# Nanobody design against a halobacterial copper-binding protein

The target is a plastocyanin/azurin family copper-binding protein from Halobacteria.

Target sequence: MAQETVKMEEYSFDPVRKTVSPDTAVVWKNVGSASHVVDSVQFHDVADQWQLRTQVLRSGDSAVYEFSEEGIYEYYCGLQGEDMCGVVLVGDVSLSKRLPCE

Starting nanobody, numbered sequentially along the chain: QVQLVESGGGLVQAGGSLRLSCAASGRTDGVKLMGWFRQAPGKEREFVAVVYVEDGHTDYAHSVKGRFTISRDNAKNTVYLQMNSLKPEDTAVYYCAVGEELYRIGEFDYWGQGTQVTVSS

Here is the predicted structure of the unmutated complex.
């Protein structure tokens, strides 16, 4: 299974938009000092519903989710709110709409 | 059951300071998180600061980091929010909150009634 990383910086996900193939594990790694939570959300009707609610991720902590299906999977930091958000684009998909954090 | 009473709100000029207090009473032995949230008119309630009871670690919203300080008096089950360098955008009702679960910061179990902070320009 392929593995890709999204960094959690002090107040942002890097990158905000991450494209991966199906059957990819995405790792959110906290590289800053602030704590974060990765919470699934559906900001847009075109995005997919999904379920992720991590525990609190302190500096150096990671969380993993395995994406098997093509789709648009939106999320945000449950601590900082929608101004810290991102999307995983799985497969040949795109999101033309703006995220709250853009 | 935990009861929370906030105090210390008021009117202050931009650049000024206020200190909020929140006294917790009742069954507090299960409390793991103590924090502050705020809600400005027409906006969603937002996280401000939290302290973790176990190890004293603190987290802050980006907009207040470096200006606000959360602290806790272990002996009195009281949490404080020292607010310095206040800006008009800090105007809001400030809520004290406590939680018994560590994994969900935004879903605190008990809330106070709120105290108004108004920052004039």
């Amino acid at each position: 299974m392929a593995q890709e990383t999204v960094k959690m910086e002090e107040y942002s996900f890097d990158p905000v938009r991450k494209t991966v193939s199906p059957d990819t594990a995405v790792v959110w790694k906290n590289v800053g000092s602030a704590s974060h939570v990765v919470d699934s959300v559906q900001f847009h009707d075109v995005a997919d519903q999904w379920q992720l609610r991590t525990q609190v991720l302190r500096s150096g902590d990671s969380a993993v989710y395995e994406f098997s299906e093509e789709g648009i999977y939106e999320y945000y930091c449950g601590l900082q709110g929608e101004d810290m958000c991102g999307v995983v684009l799985v497969g040949d998909v795109s999101l033309s709409k703006r995220l709250p954090c853009e | 059951q935990v009861q929370l009473v906030e105090s210390g709100g008021g009117l202050v000029q931009a650049g000024g300071s206020l200190r909020l207090s929140c006294a917790a009473s009742g069954r507090t032995d299960g409390v793991k998180l103590m924090g502050w949230f705020r809600q400005a008119p027409g906006k969603e309630r937002e996280f401000v600061a939290v302290v973790y009871v176990e190890d004293g670690h603190t987290d802050y919203a980006h907009s207040v980091k470096g200006r606000f300080t959360i602290s806790r008096d272990n002996a009195k089950n009281t949490v404080y929010l020292q607010m310095n360098s206040l800006k008009p955008e800090d105007t809001a009702v400030y809520y004290c909150a406590v939680g018994e679960e560590l994994y969900r910061i935004g879903e605190f179990d008990y809330w106070g009634q709120g105290t108004q902070v108004t920052v004039s320009s």

All structures here are computer models, and all effects on binding are predicted from them rather than measured.

## The binder loops facing target Arg53 and Arg58

The first variant, p.Tyr103Phe + p.Glu107Lys, alters the binder's CDR3, where Tyr103 rests against target Gln55 and Glu107 forms a salt bridge with target Arg53. Once these mutations are in the sequence, predicted affinity is lower, so the starting design remains the reference, the best design so far. The variant has no reliable modelled position on the target. Lysine may repel Arg53, although the lost tyrosine hydroxyl could also matter.

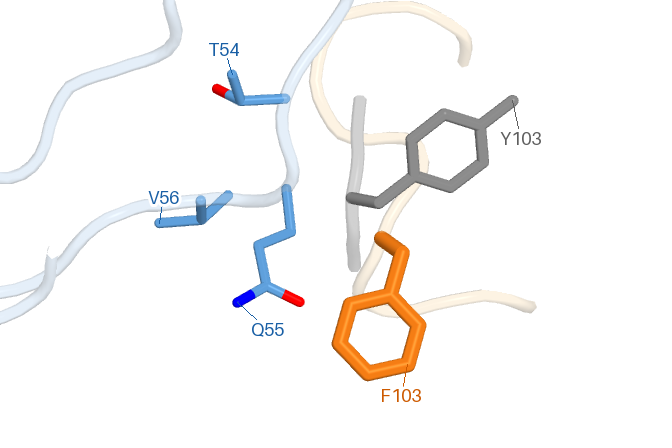
Close-up of p.Tyr103Phe near target Thr54, Gln55 and Val56, with the old side chain gray, the new one orange and the target's residues blue. Dashes in these pictures mark polar contacts in a single prediction; the text goes by what most predictions agree on, which may be fewer bonds.

Next comes p.Asp55Gln + p.His57Glu + p.Asp59Ile, in CDR2. Asp55 forms a salt bridge with target Arg58, His57 leans on that arginine and hydrogen-bonds to target Ser35, and Asp59 hydrogen-bonds to Ser35's side chain and backbone. Assuming the binder acquires these mutations, the complex is expected to be far less stable. No dependable binding geometry emerges, plausibly because so much of the loop's polar network changes at once.

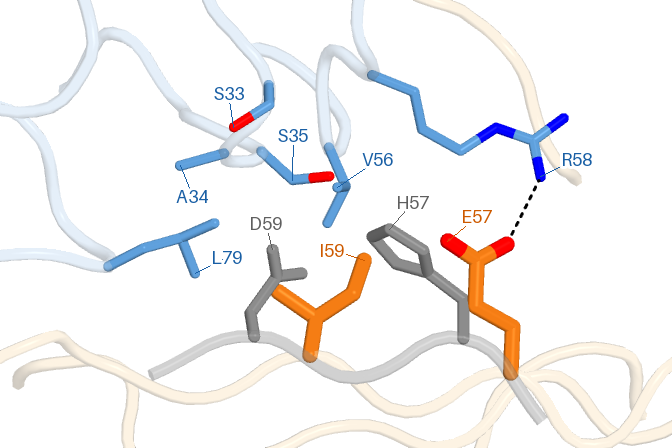
Close-up of p.His57Glu + p.Asp59Ile near target Ser33, Ser35 and Arg58.

In p.Leu102Met + p.Arg104Lys, the CDR3 residues replaced are a leucine that grazes target Val56 and an arginine close to the like charge of target Arg53. Under this pair, the modelled interface becomes neither appreciably stronger nor weaker, and the reference stays. Met102 only brushes Val56 and Arg58, and Lys104 makes no lasting contact. Both swaps preserve the chemistry of marginal side chains, which probably explains the tolerance.

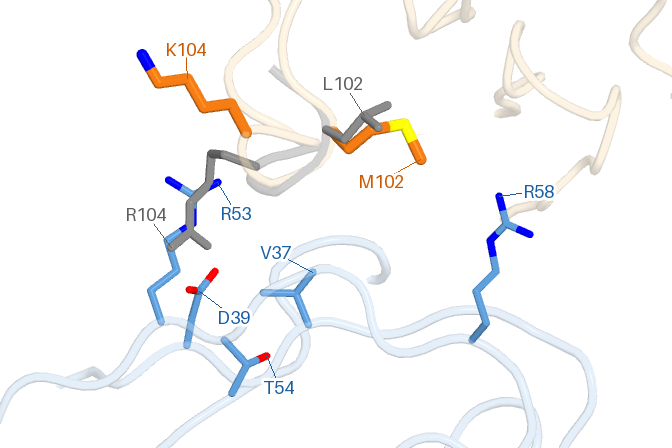
Close-up of p.Leu102Met + p.Arg104Lys near target Arg53, Thr54 and Arg58.

The variant p.Asp55Glu + p.Glu107Ala changes the binder's salt-bridge partners for target Arg58 and Arg53, respectively. With both in the sequence, computed affinity is much lower, and the model cannot place the binder with confidence. Alanine removes a charge, while glutamate keeps one but extends its reach, perhaps too far for Arg58. Either could be responsible.

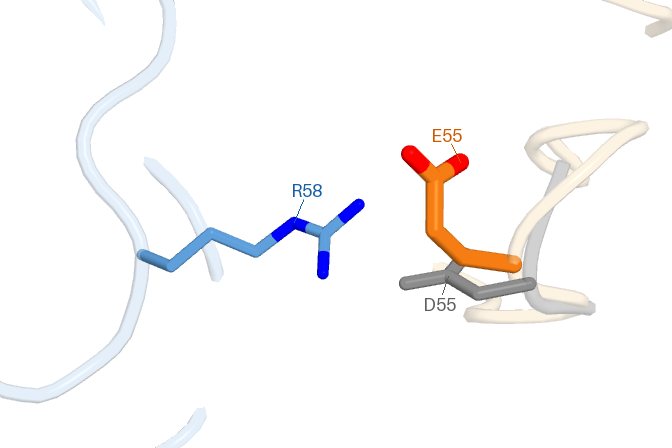
Close-up of p.Asp55Glu beside target Arg58, with the variant laid onto the reference's pose.

With p.Asp59Asn + p.Tyr103Gln, we change the CDR2 aspartate bonded to target Ser35 and the CDR3 ring lying against target Gln55. If the binder acquires both, the predicted complex is far less stable, and its geometry is uncertain. Asparagine resembles aspartate in size but trades an accepting oxygen for a donor group, which may not suit Ser35. Losing the ring may add to the cost.

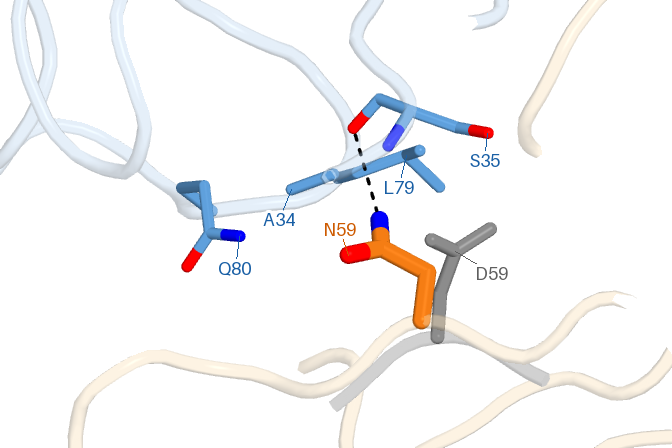
Close-up of p.Asp59Asn near target Ala34, Ser35, Leu79 and Gln80.

The combination p.Asp55Asn + p.Arg104Asp + p.Glu107Asp replaces the partner of target Arg58, along with the basic and acidic residues facing target Arg53. Under these mutations, the computed interface becomes much weaker, with no trustworthy pose. An acid at 104 might seem to complement Arg53, but any benefit is apparently outweighed, perhaps by neutralizing Asp55 or shortening Glu107.

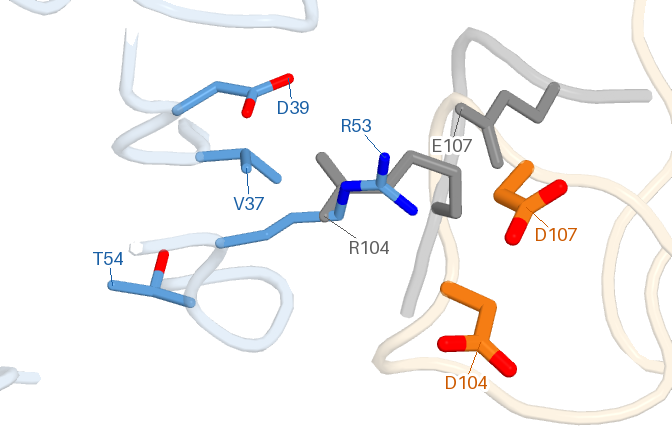
Close-up of p.Arg104Asp + p.Glu107Asp near target Asp39, Arg53 and Thr54.

## CDR2 across target Ser35 and Arg58

Consider p.Tyr52Arg + p.His57Asn. Binder Tyr52 lightly touches target Ser35, Val56 and Arg58, while His57 bonds to Ser35 and lies against Arg58. Once the pair is introduced, affinity is predicted to be far lower. The new contacts cannot be assigned reliably. A likely difficulty is that a positive charge arrives beside Arg58 just as the rings next to it disappear.

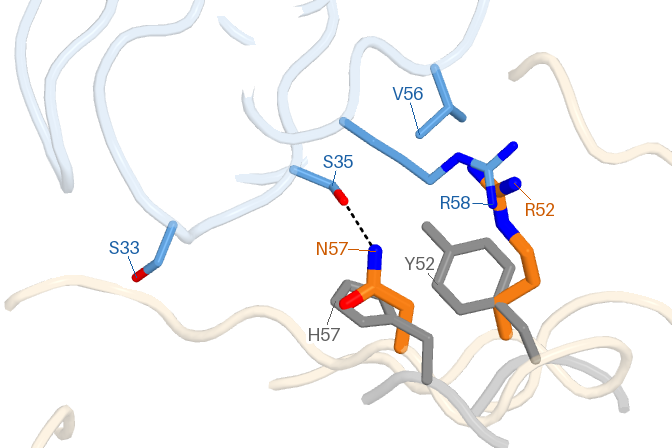
Close-up of p.Tyr52Arg + p.His57Asn near target Ser35, Val56 and Arg58.

The variant p.Asp55Tyr + p.Asp59Leu replaces the aspartates that engage target Arg58 and Ser35. Assuming these substitutions, the modelled complex is much less stable and has no well-defined arrangement. Tyrosine cannot form a salt bridge, and leucine's side chain cannot hydrogen-bond, so both polar attachments are probably lost.

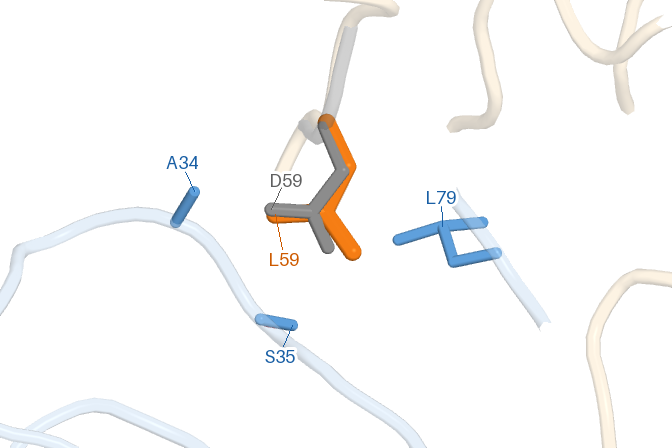
Close-up of p.Asp59Leu near target Ala34, Ser35 and Leu79, with the variant laid onto the reference's pose.

In p.Asp55Tyr + p.Asp59Pro, the partner of target Arg58 again becomes tyrosine, while the partner of target Ser35 becomes proline. Under this combination, the interface is expected to become far weaker. Placement is again unreliable. Proline offers Ser35 no polar side chain and may also distort the binder's backbone.

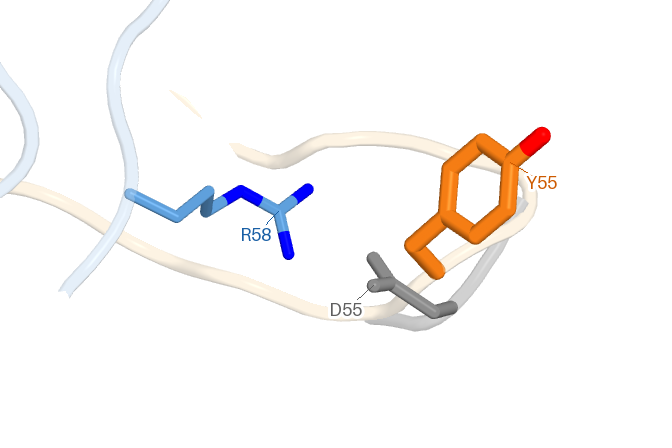
Close-up of p.Asp55Tyr beside target Arg58, with the variant laid onto the reference's pose.

The same contacts, with target Arg58 and Ser35, are at issue in p.Asp55Asn + p.Asp59Trp. With these in the sequence, predicted affinity is much lower, and no convincing complex forms in the model. Asparagine lacks the charge that complements Arg58, and tryptophan is probably too bulky for the space beside Ser35.

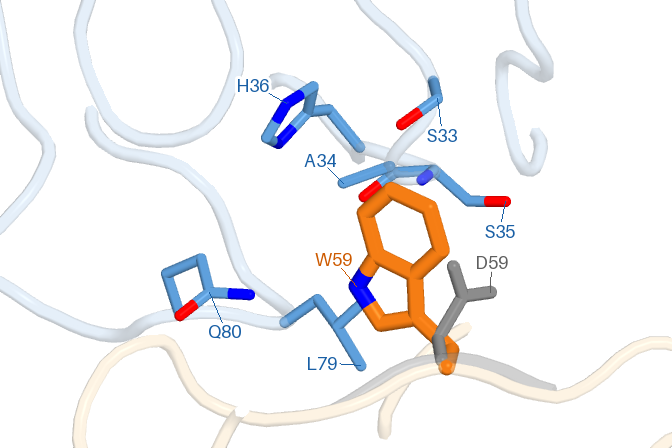
Close-up of p.Asp59Trp near target Ala34, Ser35 and His36, with the variant laid onto the reference's pose.

## The surfaces around target Leu79 and Val56

The variant p.Gly30Ser + p.Gly106Leu adds side chains at a CDR1 position with no persistent target contact and a CDR3 position that just reaches target Gly78. Assuming the binder acquires both, the complex is predicted to be more stable, and this variant becomes the reference. Leu106 settles against target Val37, Gly78 and Leu79, while Ser30 stays out of contact and binder His57 loses its hydrogen bond to Ser35. Covering a nonpolar patch is the likely gain, though the leucine is not tested alone.

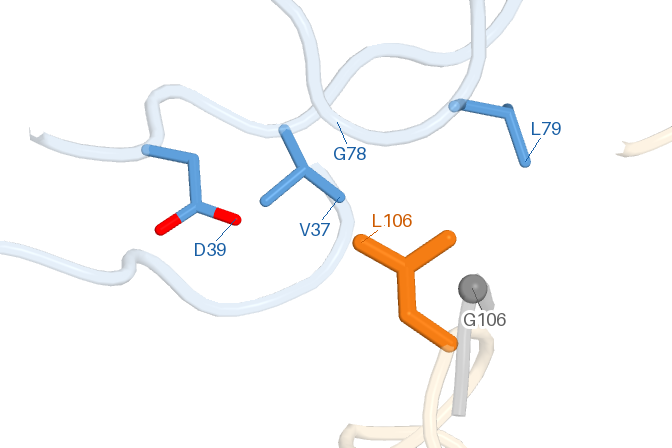
Close-up of p.Gly106Leu near target Val37, Gly78 and Leu79.

On this background comes p.Asp55Tyr + p.Tyr103Phe + p.Leu106Glu. Asp55 pairs with target Arg58, Tyr103 now only skims target Gln55, and Leu106 covers the patch around target Leu79. Under these mutations, the modelled interface becomes far weaker, so the reference stands. No clear pose is found. Putting a charge against a nonpolar surface while removing a salt bridge could account for this.

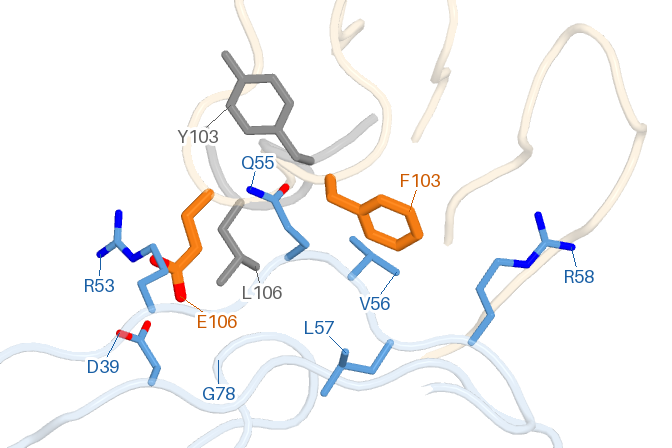
Close-up of p.Tyr103Phe + p.Leu106Glu near target Arg53, Gln55 and Gly78, with the variant laid onto the reference's pose.

In CDR2, p.Tyr52Phe + p.Val53Ala trims a tyrosine in glancing contact with target Ser35, Val56 and Arg58, and a valine with no regular target partner. Once both are present, computed affinity is higher, and they are carried into the new reference. Phe52 lies firmly against Val56 and Arg58, and binder Asp59 gains contact with target Ala34. Removing the hydroxyl may let the ring sit closer. Ala53 makes no steady contact, but could help indirectly through loop shape.

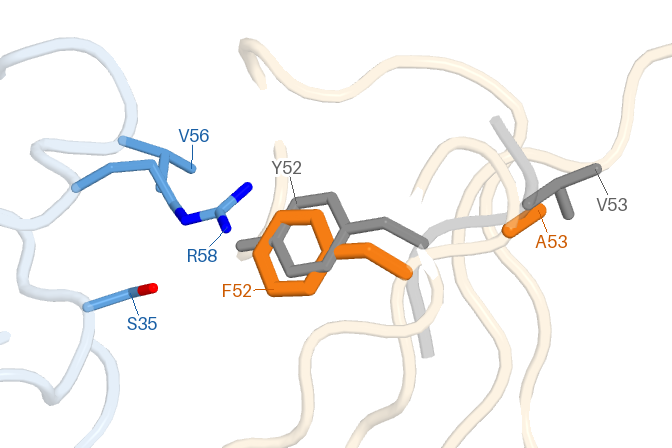
Close-up of p.Tyr52Phe + p.Val53Ala near target Ser35, Val56 and Arg58.

Next is p.Asp59Lys + p.Leu106Ile. Binder Asp59 nestles against target Ala34 and hydrogen-bonds to Ser35, while Leu106 now rests on target Arg53 and Gly78. If the binder takes on this pair, the expected complex is much less stable, and the mutations are dropped. The binder's position is unresolved. Lysine cannot accept hydrogen bonds as aspartate does, and isoleucine's branching near the backbone may also fit poorly.

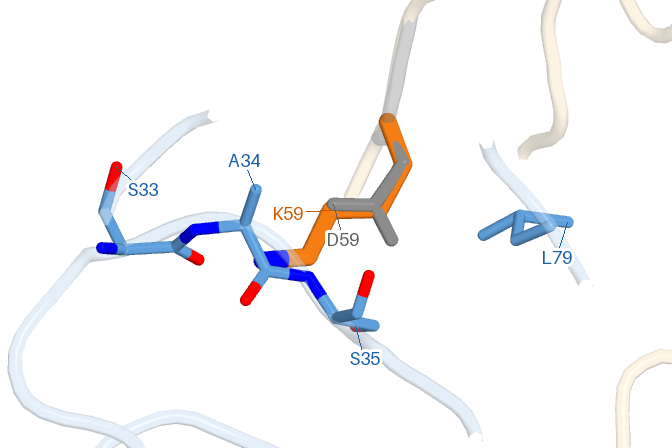
Close-up of p.Asp59Lys near target Ser33, Ala34 and Ser35, with the variant laid onto the reference's pose.

The variant p.Phe52Asp + p.His57Glu replaces the binder rings lying on target Arg58. Phe52 also covers target Val56, and His57 is once more bonded to target Ser35. Under these substitutions, the predicted interface becomes far weaker, without a credible pose. Although acids complement arginine in principle, this site seems to favor ring packing, and more negative charges near binder Asp55 and Asp59 may repel one another.

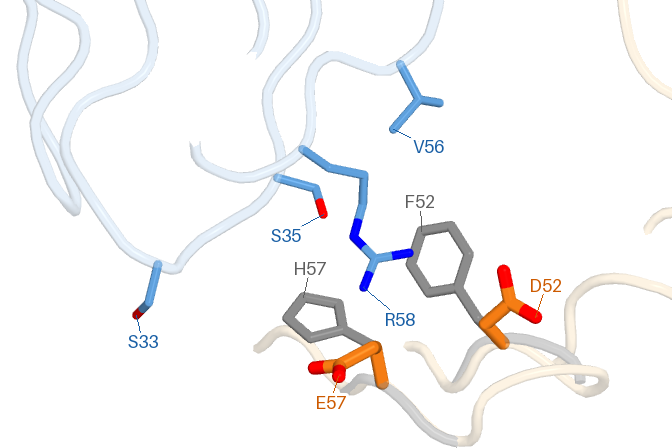
Close-up of p.Phe52Asp + p.His57Glu near target Ser35, Val56 and Arg58, with the variant laid onto the reference's pose.

## CDR3 along target Thr54 to Val56

In p.Glu101Ser + p.Ile105Gly + p.Phe108Leu, only Ile105 has steady target contacts to begin with, against Val56 and Leu79. Once all three mutations are in the sequence, predicted affinity is higher, making this the reference. Binder Gly105 and Leu102 form backbone-to-backbone hydrogen bonds with target Thr54 and Val56, respectively, and Leu102 also presses against Val56. Ser101 and Leu108 have no lasting target contacts.

Meanwhile, Tyr103 gives up its packing on Gln55, Leu106 leaves Gly78, and the salt bridge from Glu107 to Arg53 disappears, so that bridge is dispensable in this arrangement. Glycine plausibly lets CDR3 lie closer to the target's backbone, although the accompanying mutations may help reshape the loop.

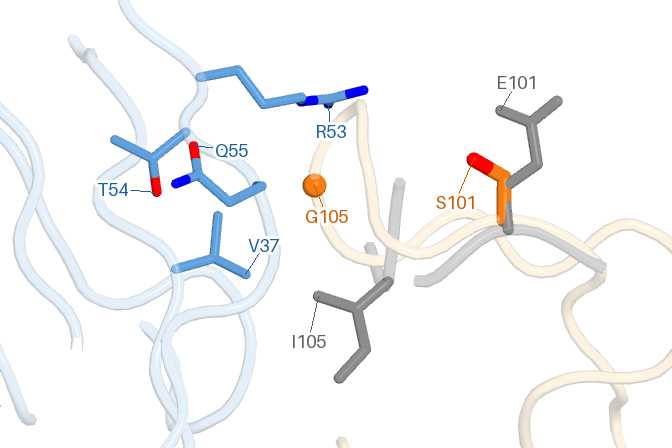
Close-up of p.Glu101Ser + p.Ile105Gly near target Arg53, Thr54 and Gln55, with the earlier binder laid onto the variant's pose.

The variant p.Asp59Met + p.Gly105Thr + p.Leu106Ile alters the aspartate at target Ala34 and Ser35, the glycine bonded to target Thr54, and the leucine now lying on target Leu79. Assuming the binder acquires them, the computed complex is far less stable, and the reference is retained. No pose can be trusted. Methionine cannot reproduce aspartate's hydrogen bonds, and adjacent branched side chains may hinder CDR3's close approach.

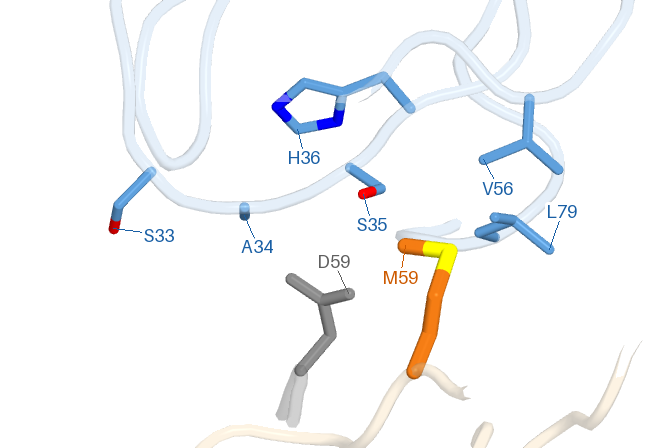
Close-up of p.Asp59Met near target Ala34, Ser35 and His36.

## What the target asks of a binder

The best design overall carries p.Gly30Ser + p.Tyr52Phe + p.Val53Ala + p.Glu101Ser + p.Ile105Gly + p.Gly106Leu + p.Phe108Leu. It is predicted to bind far better than the starting nanobody, with a confidently modelled interface on the target's loops.

Final sequence: QVQLVESGGGLVQAGGSLRLSCAASGRTDSVKLMGWFRQAPGKEREFVAVVFAEDGHTDYAHSVKGRFTISRDNAKNTVYLQMNSLKPEDTAVYYCAVGESLYRGLELDYWGQGTQVTVSS

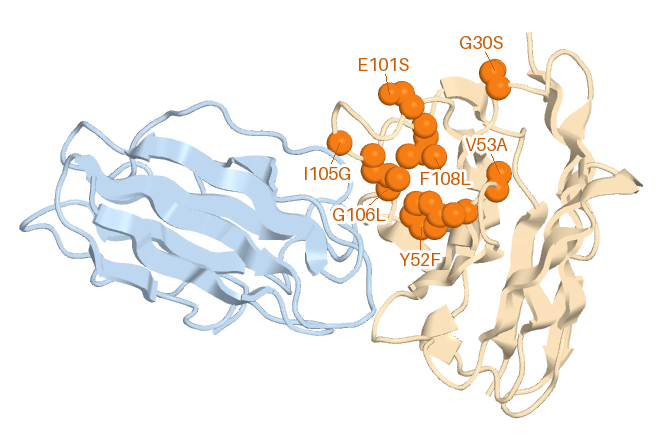
The whole final complex, with the target pale blue, the binder pale orange and side chains that differ from the start shown as orange spheres.

In CDR2, the predictions favor short acids: Asp55 for target Arg58, and Asp59 for target Ser35. Every variant replacing either fares much worse, although none changes one alone. Rings suit the neighboring positions, with Phe52 on target Ser35, Val56 and Arg58, and His57 against Arg58 and bonded to the backbone of target Ser33.

In CDR3, they favor backbone pairing and nonpolar packing: Leu102 against target Val56, a compact Gly105 beside target Thr54, and Leu106 on target Leu79. The unmutated framework completes the interface. Phe47 also meets Leu79, His62 rests on target Tyr11, and the backbones of Tyr60 and His62 hydrogen-bond to target Gln80.

As far as these combined mutations can show, the changes to avoid are replacing either aspartate, even conservatively, putting a charge at 52 or 106, exchanging the ring at 57 for an acid or amide, and placing side chains that branch near the backbone at 105 and 106.